# Nanobody designs against a rhodanese domain-containing protein

The target is a rhodanese domain-containing protein from a Marinimicrobia bacterium.

Target sequence: MKSIDVLELKKIMDEKQKYTLLDVREQNEVNHASINPHTHIPLGDIVNRSVELTKKQPIIVMCHTGVRSAQACEVLTKLDFDVYNLDGGIDMWSKSVDPTVPIY

Starting nanobody, numbered sequentially along the chain: QVQLVESGGGLVQAGGSLRLSCAASGRTSSIVTSGWFRQAQGKEREFVATIFKISGSTYYTNSVKGRFTISRDDATNTVYLQMNSLKPEDTAIYYCAAAPRSSGERYGQPEAYDYWGQGTQVTVSS

Predicted structure:
């Protein structure tokens, strides 16, 4: 499984590279804190809603700490998407990159 | 797994140039970070350069900045180290390394890398 850390995500965002940030958390978690811009598909819906995702650019899959997003990465890899797990999830993003994002 | 094989080492006079190659085989699509390390006789292995697949960002140890350039060719799964203005202190065994993850600020640590080549000798004579 491929992964990147939050500092690498910040670099590709700052350089305006093409990517999809996929948040696989539940809606209430997204309402509380998010990394923007993002696409939101809860983990349980990933297979049924994978048609909403493009294969033309890398997908960086994110959850709270990286566990649920790793499961999504396994599924999406089998569907031939170019996917990377975000190590440490939004938790590490809040702590290391953007302190305005709430911790929970 | 991933296998890495270095080539391009040799003997060169100070001020000269060499280009090292690192050919990857196996599960090469899993590589996210590639790097070069070197080890002079009697010393610990030290970081030389790294390149991140997604961002394309490159990092260098201070002693090689402006002289060495790391690059990737995705079509051939090969990473290069162009070494210009070589100095005797660049003499070392050069190792290619790779990982399936970015290591943030840990890119200079050998422990951040999962796959290693066998090394290629670079000798710079004065």
């Amino acid at each position: 499984m491929k992964s990147i850390d939050v500092l690498e995500l910040k670099k590709i965002m700052d350089e305006k590279q093409k990517y999809t940030l996929l948040d696989v958390r539940e809606q209430n978690e997204v309402n509380h804190a998010s990394i923007n811009p993002h696409t939101h598909i809860p983990l349980g819906d990933i297979v049924n809603r994978s048609v909403e995702l493009t294969k033309k650019q890398p997908i960086i899959v994110m959850c709270h700490t990286g566990v649920r997003s790793a499961q999504a990465c396994e599924v999406l890899t089998k569907l031939d998407f170019d996917v990377y797990n975000l190590d440490g999830g939004i938790d590490m993003w809040s702590k290391s990159v953007d302190p305005t994002v709430p911790i929970y | 797994q991933v296998q890495l094989v270095e080539s391009g080492g040799g003997l060169v006079q100070a001020g000269g140039s060499l280009r090292l190659s690192c050919a990857a085989s196996g599960r090469t699509s899993s590589i996210v970070t590639s790097g070069w390390f070197r080890q002079a006789q009697g010393k610990e292995r030290e970081f030389v350069a790294t390149i991140f697949k997604i961002s394309g960002s490159t990092y260098y140890t201070n002693s090689v900045k402006g002289r060495f350039t790391i690059s990737r060719d995705d079509a051939t799964n090969t990473v290069y180290l162009q070494m210009n203005s070589l100095k005797p202190e660049d003499t070392a065994i050069y190792y290619c390394a790779a990982a399936p993850r970015s290591s943030g600020e840990r890119y200079g640590q050998p422990e951040a890398y999962d796959y290693w080549g066998q090394g290629t000798q670079v000798t710079v004579s004065s």

All structures and outcomes here come from computation, and none rests on a measured affinity.

## 1. Design S55D/S103N

In the starting binder, which is the first incumbent, S55 of CDR2 hydrogen-bonds to target E8 through its side chain and to target E8 and Q17 through its backbone. S103 of CDR3 only grazes target D5. Following S55D/S103N, the binder is predicted to bind far less tightly.

The pair cannot be modelled in a reliable arrangement, so no new contacts can be assigned. Aspartate would replace a hydrogen-bond donor with a negative charge beside the acidic target E8, a plausible cause, although S103N may contribute.

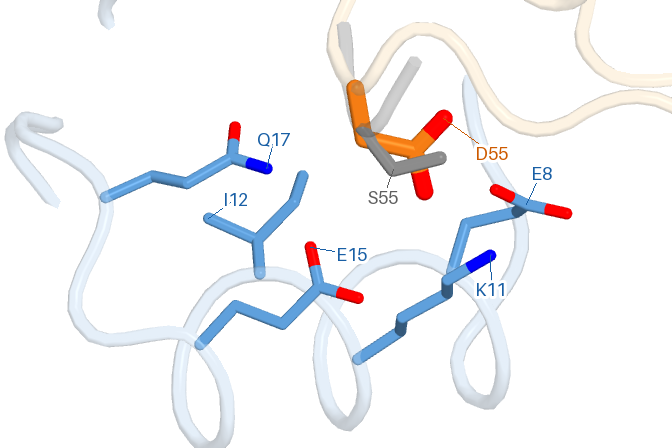
S55D near target E8, K11, I12, E15 and Q17, with the old side chain in gray, the new one in orange and target residues in blue. These views use one predicted model apiece and draw its polar contacts as dashes; some don't hold up in repeat predictions, and the text doesn't count them.

## 2. Design S55G/E105D

The next change is S55G/E105D, which removes the hydroxyl bonded to target E8 and shortens a CDR3 glutamate that brushes target L7. The computed outcome is a steep decline in binding.

The binder's placement is again uncertain. Glycine adds neither charge nor bulk, so the loss may reflect the missing hydrogen bond or a more flexible loop. The effect of E105D cannot be separated.

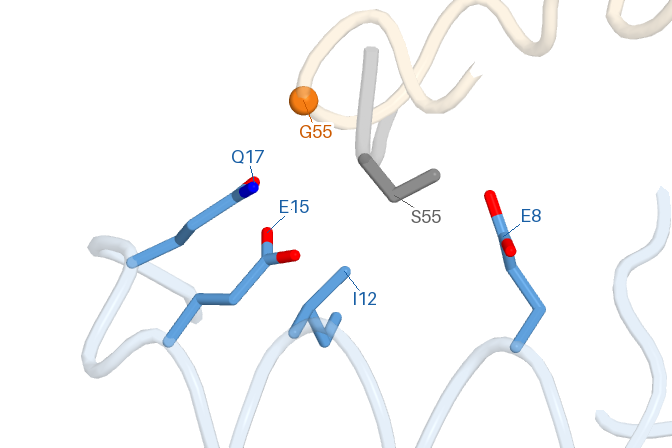
S55G, laid onto the incumbent's pose, near target E8, I12, E15 and Q17.

## 3. Design F52V/S55L

Both mutations lie in CDR2, where F52 rests against target E8 and S55 bonds to it. In our computational screen, F52V/S55L is predicted to weaken binding.

V52 still meets target E8. L55 lies against target K11, I12 and Q17, but the hydrogen bonds of the serine are gone. Nonpolar contact seems a poor substitute for them, though the smaller side chain at 52 may also cost something.

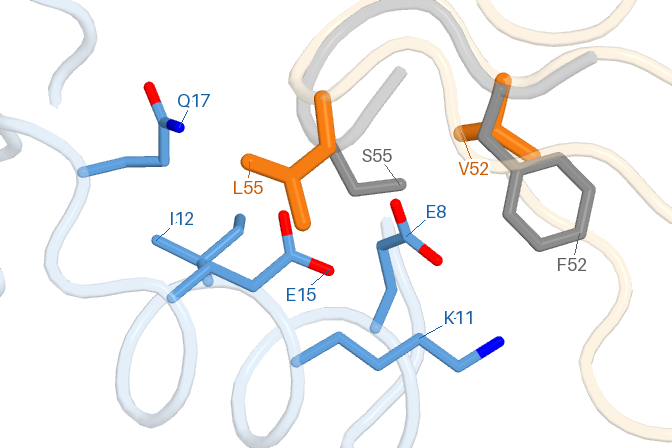
S55L and F52V with target E8, K11, I12, E15 and Q17.

## 4. Design V32T/E105S

V32 of CDR1 sits against target K2 and Y84, while E105 has only its slight contact with target L7. The binder with V32T/E105S is predicted to underperform the incumbent.

T32 keeps target Y84 but loses K2, and S105 makes no lasting contact. Binder I54 gains target P58, whereas R101 leaves target S3 and S102 loses its bond to the backbone of target D5. These scattered changes do not identify which mutation is responsible.

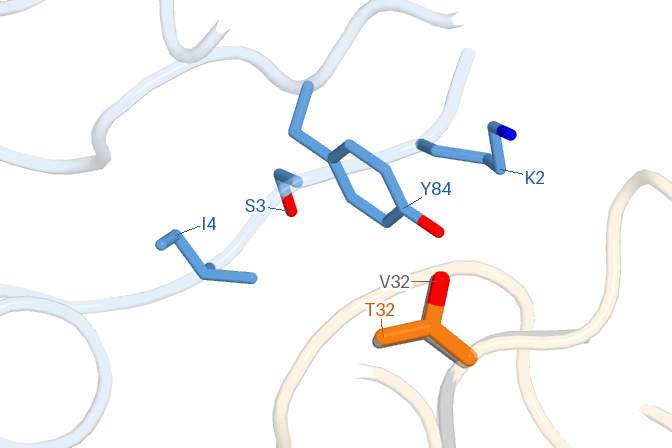
V32T with target K2, S3, I4 and Y84.

## 5. Design F52Y/S55E

This design alters the same two neighbours of target E8, the ring of F52 and the hydrogen-bonding S55. Following F52Y/S55E, binding is expected to be much weaker.

No dependable complex emerges. Like aspartate, glutamate at 55 would bring a carboxylate toward target E8 while removing the serine's donor group. Repulsion is a reasonable inference, with the tyrosine's share unknown.

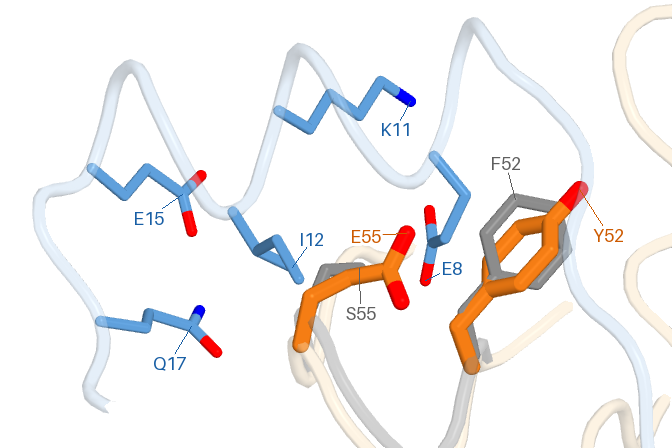
S55E and F52Y, laid onto the incumbent's pose, near target E8, K11, I12, E15 and Q17.

## 6. Design K53F/R101K

K53 of CDR2 lies near the like charge of target K2, and R101 of CDR3 leans on target S3. When the binder is changed to K53F/R101K, the predicted outcome is a severe decline.

The model finds no convincing binding position. Removing a repulsion and exchanging one basic residue for another both look benign, and the original contacts do not explain the result.

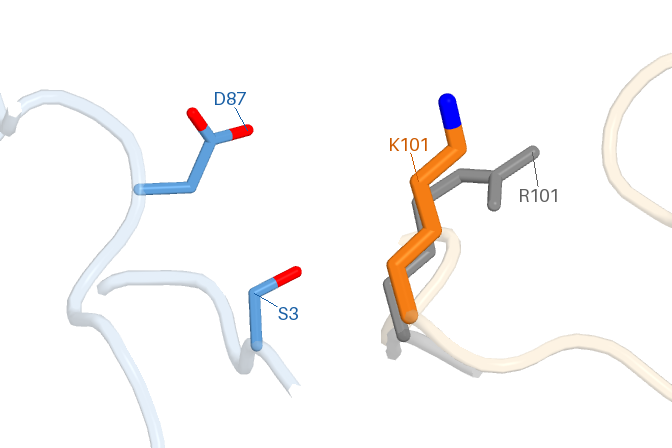
R101K with target S3 and D87.

## 7. Design S55D/Y59R

Here aspartate again replaces S55, the partner of target E8 and Q17, and arginine replaces Y59, a CDR2 residue hydrogen-bonded to target K11. The screen predicts that S55D/Y59R weakens binding greatly.

The complex is too uncertain to inspect. Each mutation could set like charges together, D55 with target E8 and R59 with target K11. The recurrence of a large loss with S55D strengthens the suspicion against it.

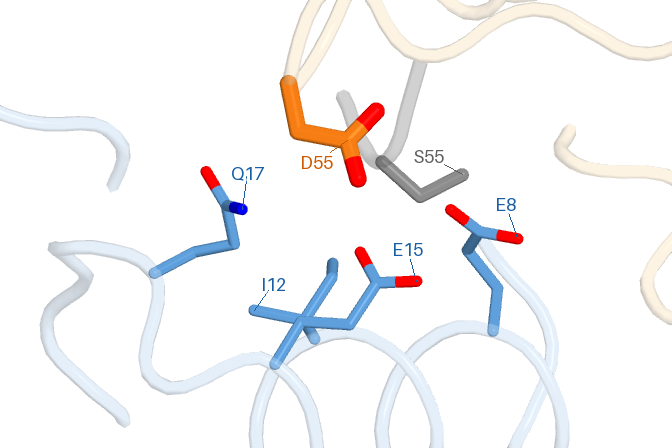
S55D with target E8, I12, E15 and Q17.

## 8. Design F52H/S102Q

F52 contacts target E8. S102 of CDR3 pairs backbone to backbone with target S3, touches target I4, and bonds to both the backbone and side chain of target D5. The binder with F52H/S102Q is predicted roughly to match the incumbent, which is retained.

H52 and Q102 each contact and hydrogen-bond to target E8. Q102 also keeps target I4 and pairs with the backbone of target S3 and D5, but gives up the D5 side chain. Binder Y59 gains a bond to target E8 and S103 one to target D5, while S55 loses its backbone bond to target E8 and R101 leaves target S3. Gains and losses apparently balance.

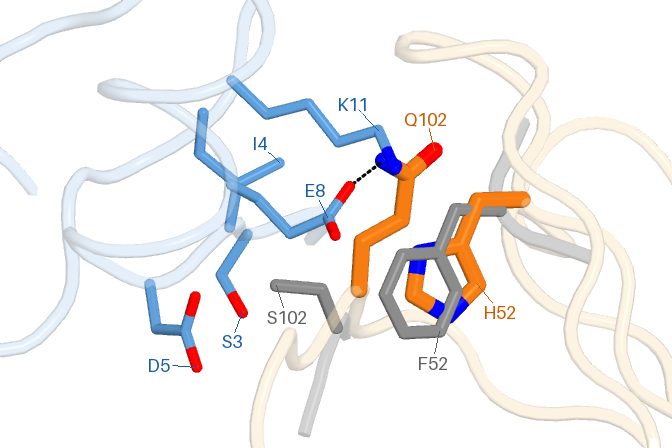
S102Q and F52H with target S3, I4, D5, E8 and K11.

## 9. Design V32T/G104T

V32 contacts target K2 and Y84, and G104 of CDR3 offers only a backbone hydrogen bond to target D5. Following V32T/G104T, the binder is predicted to bind more tightly, and it becomes the incumbent.

T104 preserves the backbone bond, adds a side-chain bond to target D5, and fits against target D5 and L7. Binder S55 also settles against target E8. As in design 4, T32 loses target K2, R101 loses target S3, and S102 loses its bond to the target D5 backbone. Threonine at 104, with a hydroxyl for the acid and a methyl group for the leucine, is the likelier source of the gain, although it is not tested alone.

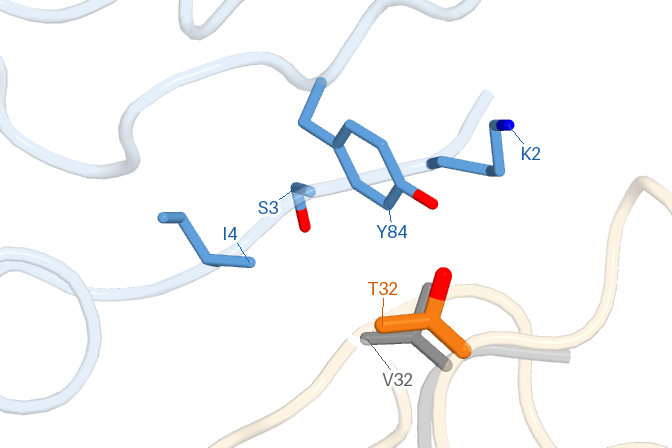
V32T with target K2, S3, I4 and Y84.

## 10. Design I54Y/T104R

In the new incumbent, I54 of CDR2 nestles against target I12 and Y84, and T104 engages target D5 and L7. The substitutions I54Y/T104R give a sharp decline in computed binding.

The binder can no longer be placed with confidence. Both side chains are much larger than those they replace, so crowding at either site is plausible. Any attraction between arginine and target D5 appears insufficient to compensate.

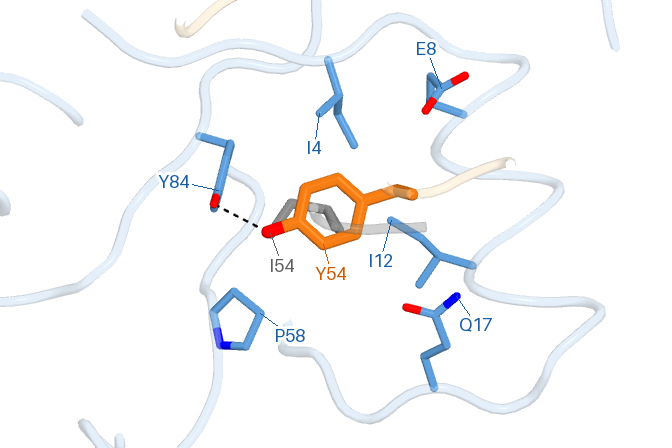
I54Y with target I4, E8, I12, Q17, P58 and Y84.

## 11. Design S57G/P100K

S57 of CDR2 skims target K11, and P100 of CDR3 forms a backbone-to-backbone hydrogen bond with target S3. In the screen, S57G/P100K is predicted to weaken binding.

Both contacts survive. Binder T32 even reaches target K2, and S102 gains a bond to the target S3 backbone, so the contacts do not account for the loss. Replacing proline and introducing glycine may leave the loops less well organized for binding.

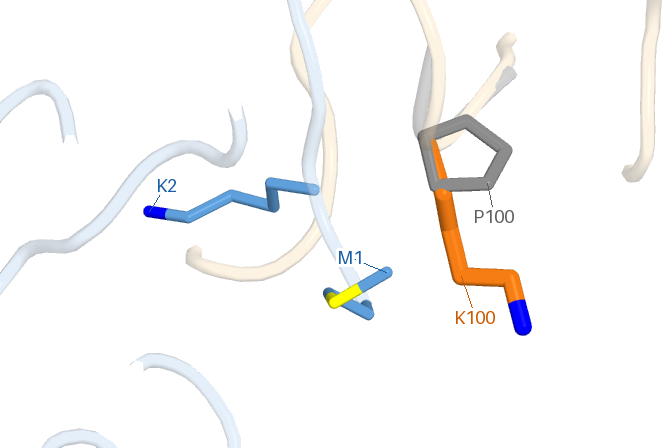
P100K with target M1 and K2.

## 12. Design F52Y/S103F

F52 lies against target E8, and S103 is at the fringe of target D5. The binder with F52Y/S103F is expected to fall short of the incumbent.

Y52 keeps its contact with target E8 without gaining a hydrogen bond, and F103 only brushes target D5 and D87. A hydrophobic ring beside these acids probably earns little, but the contacts reveal no clear cause.

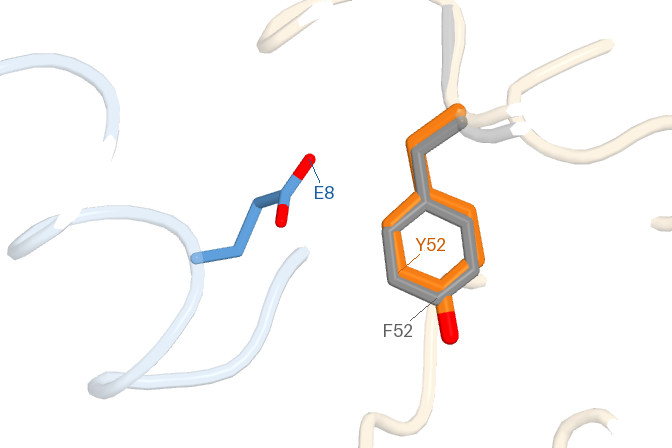
F52Y with target E8.

## 13. Design P100E/T104A

P100 pairs with the backbone of target S3, while T104 bonds to target D5 and contacts target L7. Following P100E/T104A, the binder is predicted to bind less tightly.

E100 retains the pairing and adds a bond to the backbone of target M1. A104 keeps its backbone bond and target L7 but loses the side-chain interactions with target D5. Binder T32 and I54 gain target K2 and E8 respectively, and K53 approaches the like charge of target K2. The missing hydroxyl is a likely cost, as may be the loss of proline's rigidity.

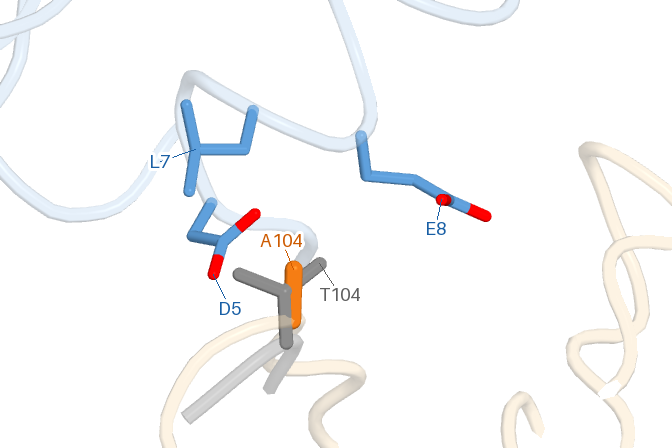
T104A with target D5, L7 and E8.

## 14. Design I54V/S103I

The change I54V/S103I shortens the side chain that meets target I12 and Y84 and enlarges the one bordering target D5. The modelled outcome is a decline in binding.

V54 keeps both partners and adds target I4, while I103 remains marginal. Binder S102 contacts target I4, E105 contacts target L7, and K53 is close to the positive target K2. The added contacts do not explain the decline. Valine may fill the hydrophobic site less completely, or isoleucine may suit position 103 poorly.

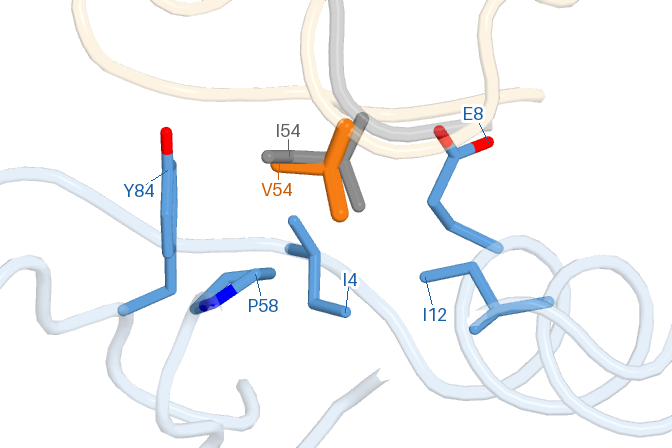
I54V with target I4, E8, I12, P58 and Y84.

## 15. Design S57E/S103I

S57 and S103 make only glancing contacts, with target K11 and D5 respectively. Our screen predicts that S57E/S103I weakens binding substantially.

E57 lies against target K11 but also comes close to the negative target E15. I103 remains peripheral, and binder K53 again neighbours target K2. Since S103I accompanies a smaller loss in design 14, repulsion from target E15 may explain the greater loss here.

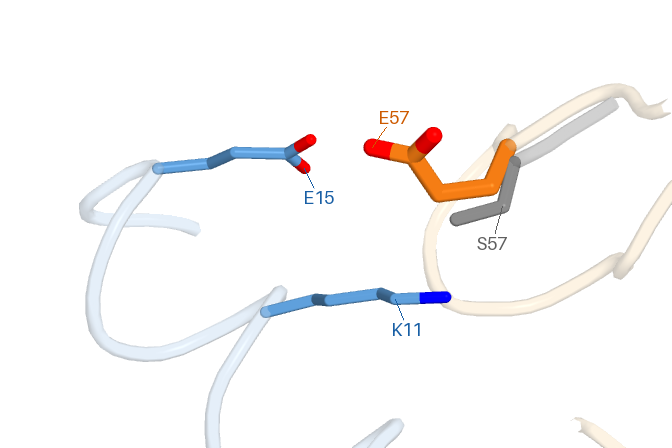
S57E with target K11 and E15.

## 16. Design T32V/I54L

T32 touches target Y84, and I54 touches target I12 and Y84. The binder with T32V/I54L is predicted to outbind the incumbent and takes its place.

The restored V32 recovers target K2. L54 keeps its predecessor's partners and extends to target I4, P58 and I60. Leucine is the same size as isoleucine but branches farther from the backbone, which may let it fill this hydrophobic site better than the other residues tried. Either mutation, or both, could supply the gain.

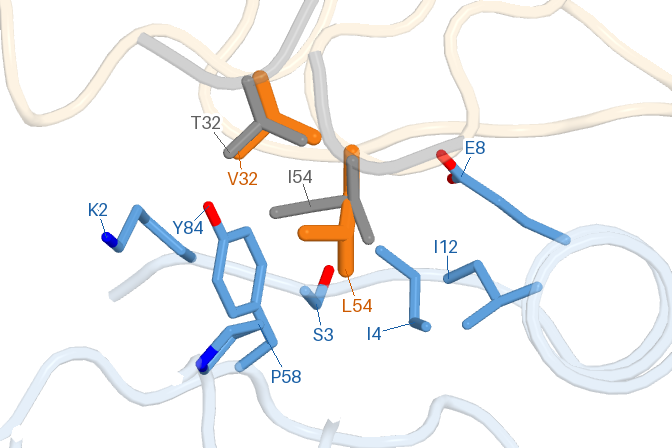
I54L and T32V with target K2, S3, I4, E8, I12, P58 and Y84.

## What the target asks of a binder

Design 16 is the best overall. With position 32 returned to valine, it differs from the start only by I54L/G104T. It is predicted to bind far more tightly than the starting nanobody, and its interface is modelled with confidence.

Final sequence: QVQLVESGGGLVQAGGSLRLSCAASGRTSSIVTSGWFRQAQGKEREFVATIFKLSGSTYYTNSVKGRFTISRDDATNTVYLQMNSLKPEDTAIYYCAAAPRSSTERYGQPEAYDYWGQGTQVTVSS

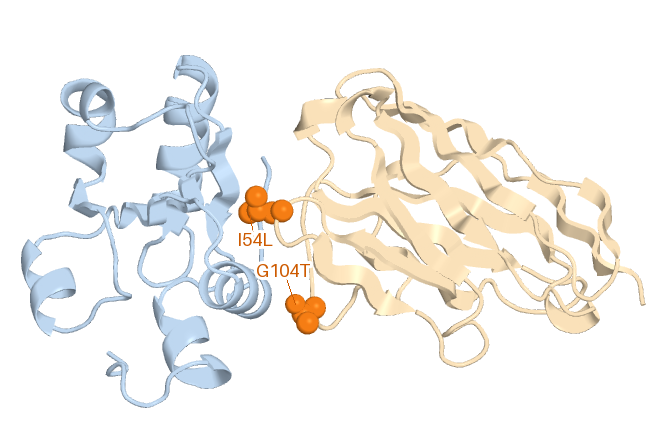
The final complex, with the target in pale blue, the binder in pale orange and the side chains that differ from the start as orange spheres.

The predictions favor a medium-sized aliphatic side chain at binder position 54, with leucine reaching target I4, I12, P58, I60 and Y84, alongside V32 against target K2 and Y84. They also favor small hydroxyl-bearing residues facing the target's acids: S55 at target E8, and T104 at target D5 and L7. Binder F52 rests on target E8, while P100 and S102 pair with the backbone of target S3. Histidine at 52 and glutamine at 102 are tolerated together, without a predicted gain.

The predictions disfavor replacing S55, especially with an acid or glycine, and placing an acid at binder position 57 near target E15. Designs with tyrosine at 54, arginine at 104, a larger residue at 103 or no proline at 100 also fare worse. Because every design changes two residues, these preferences remain inferences from paired mutations.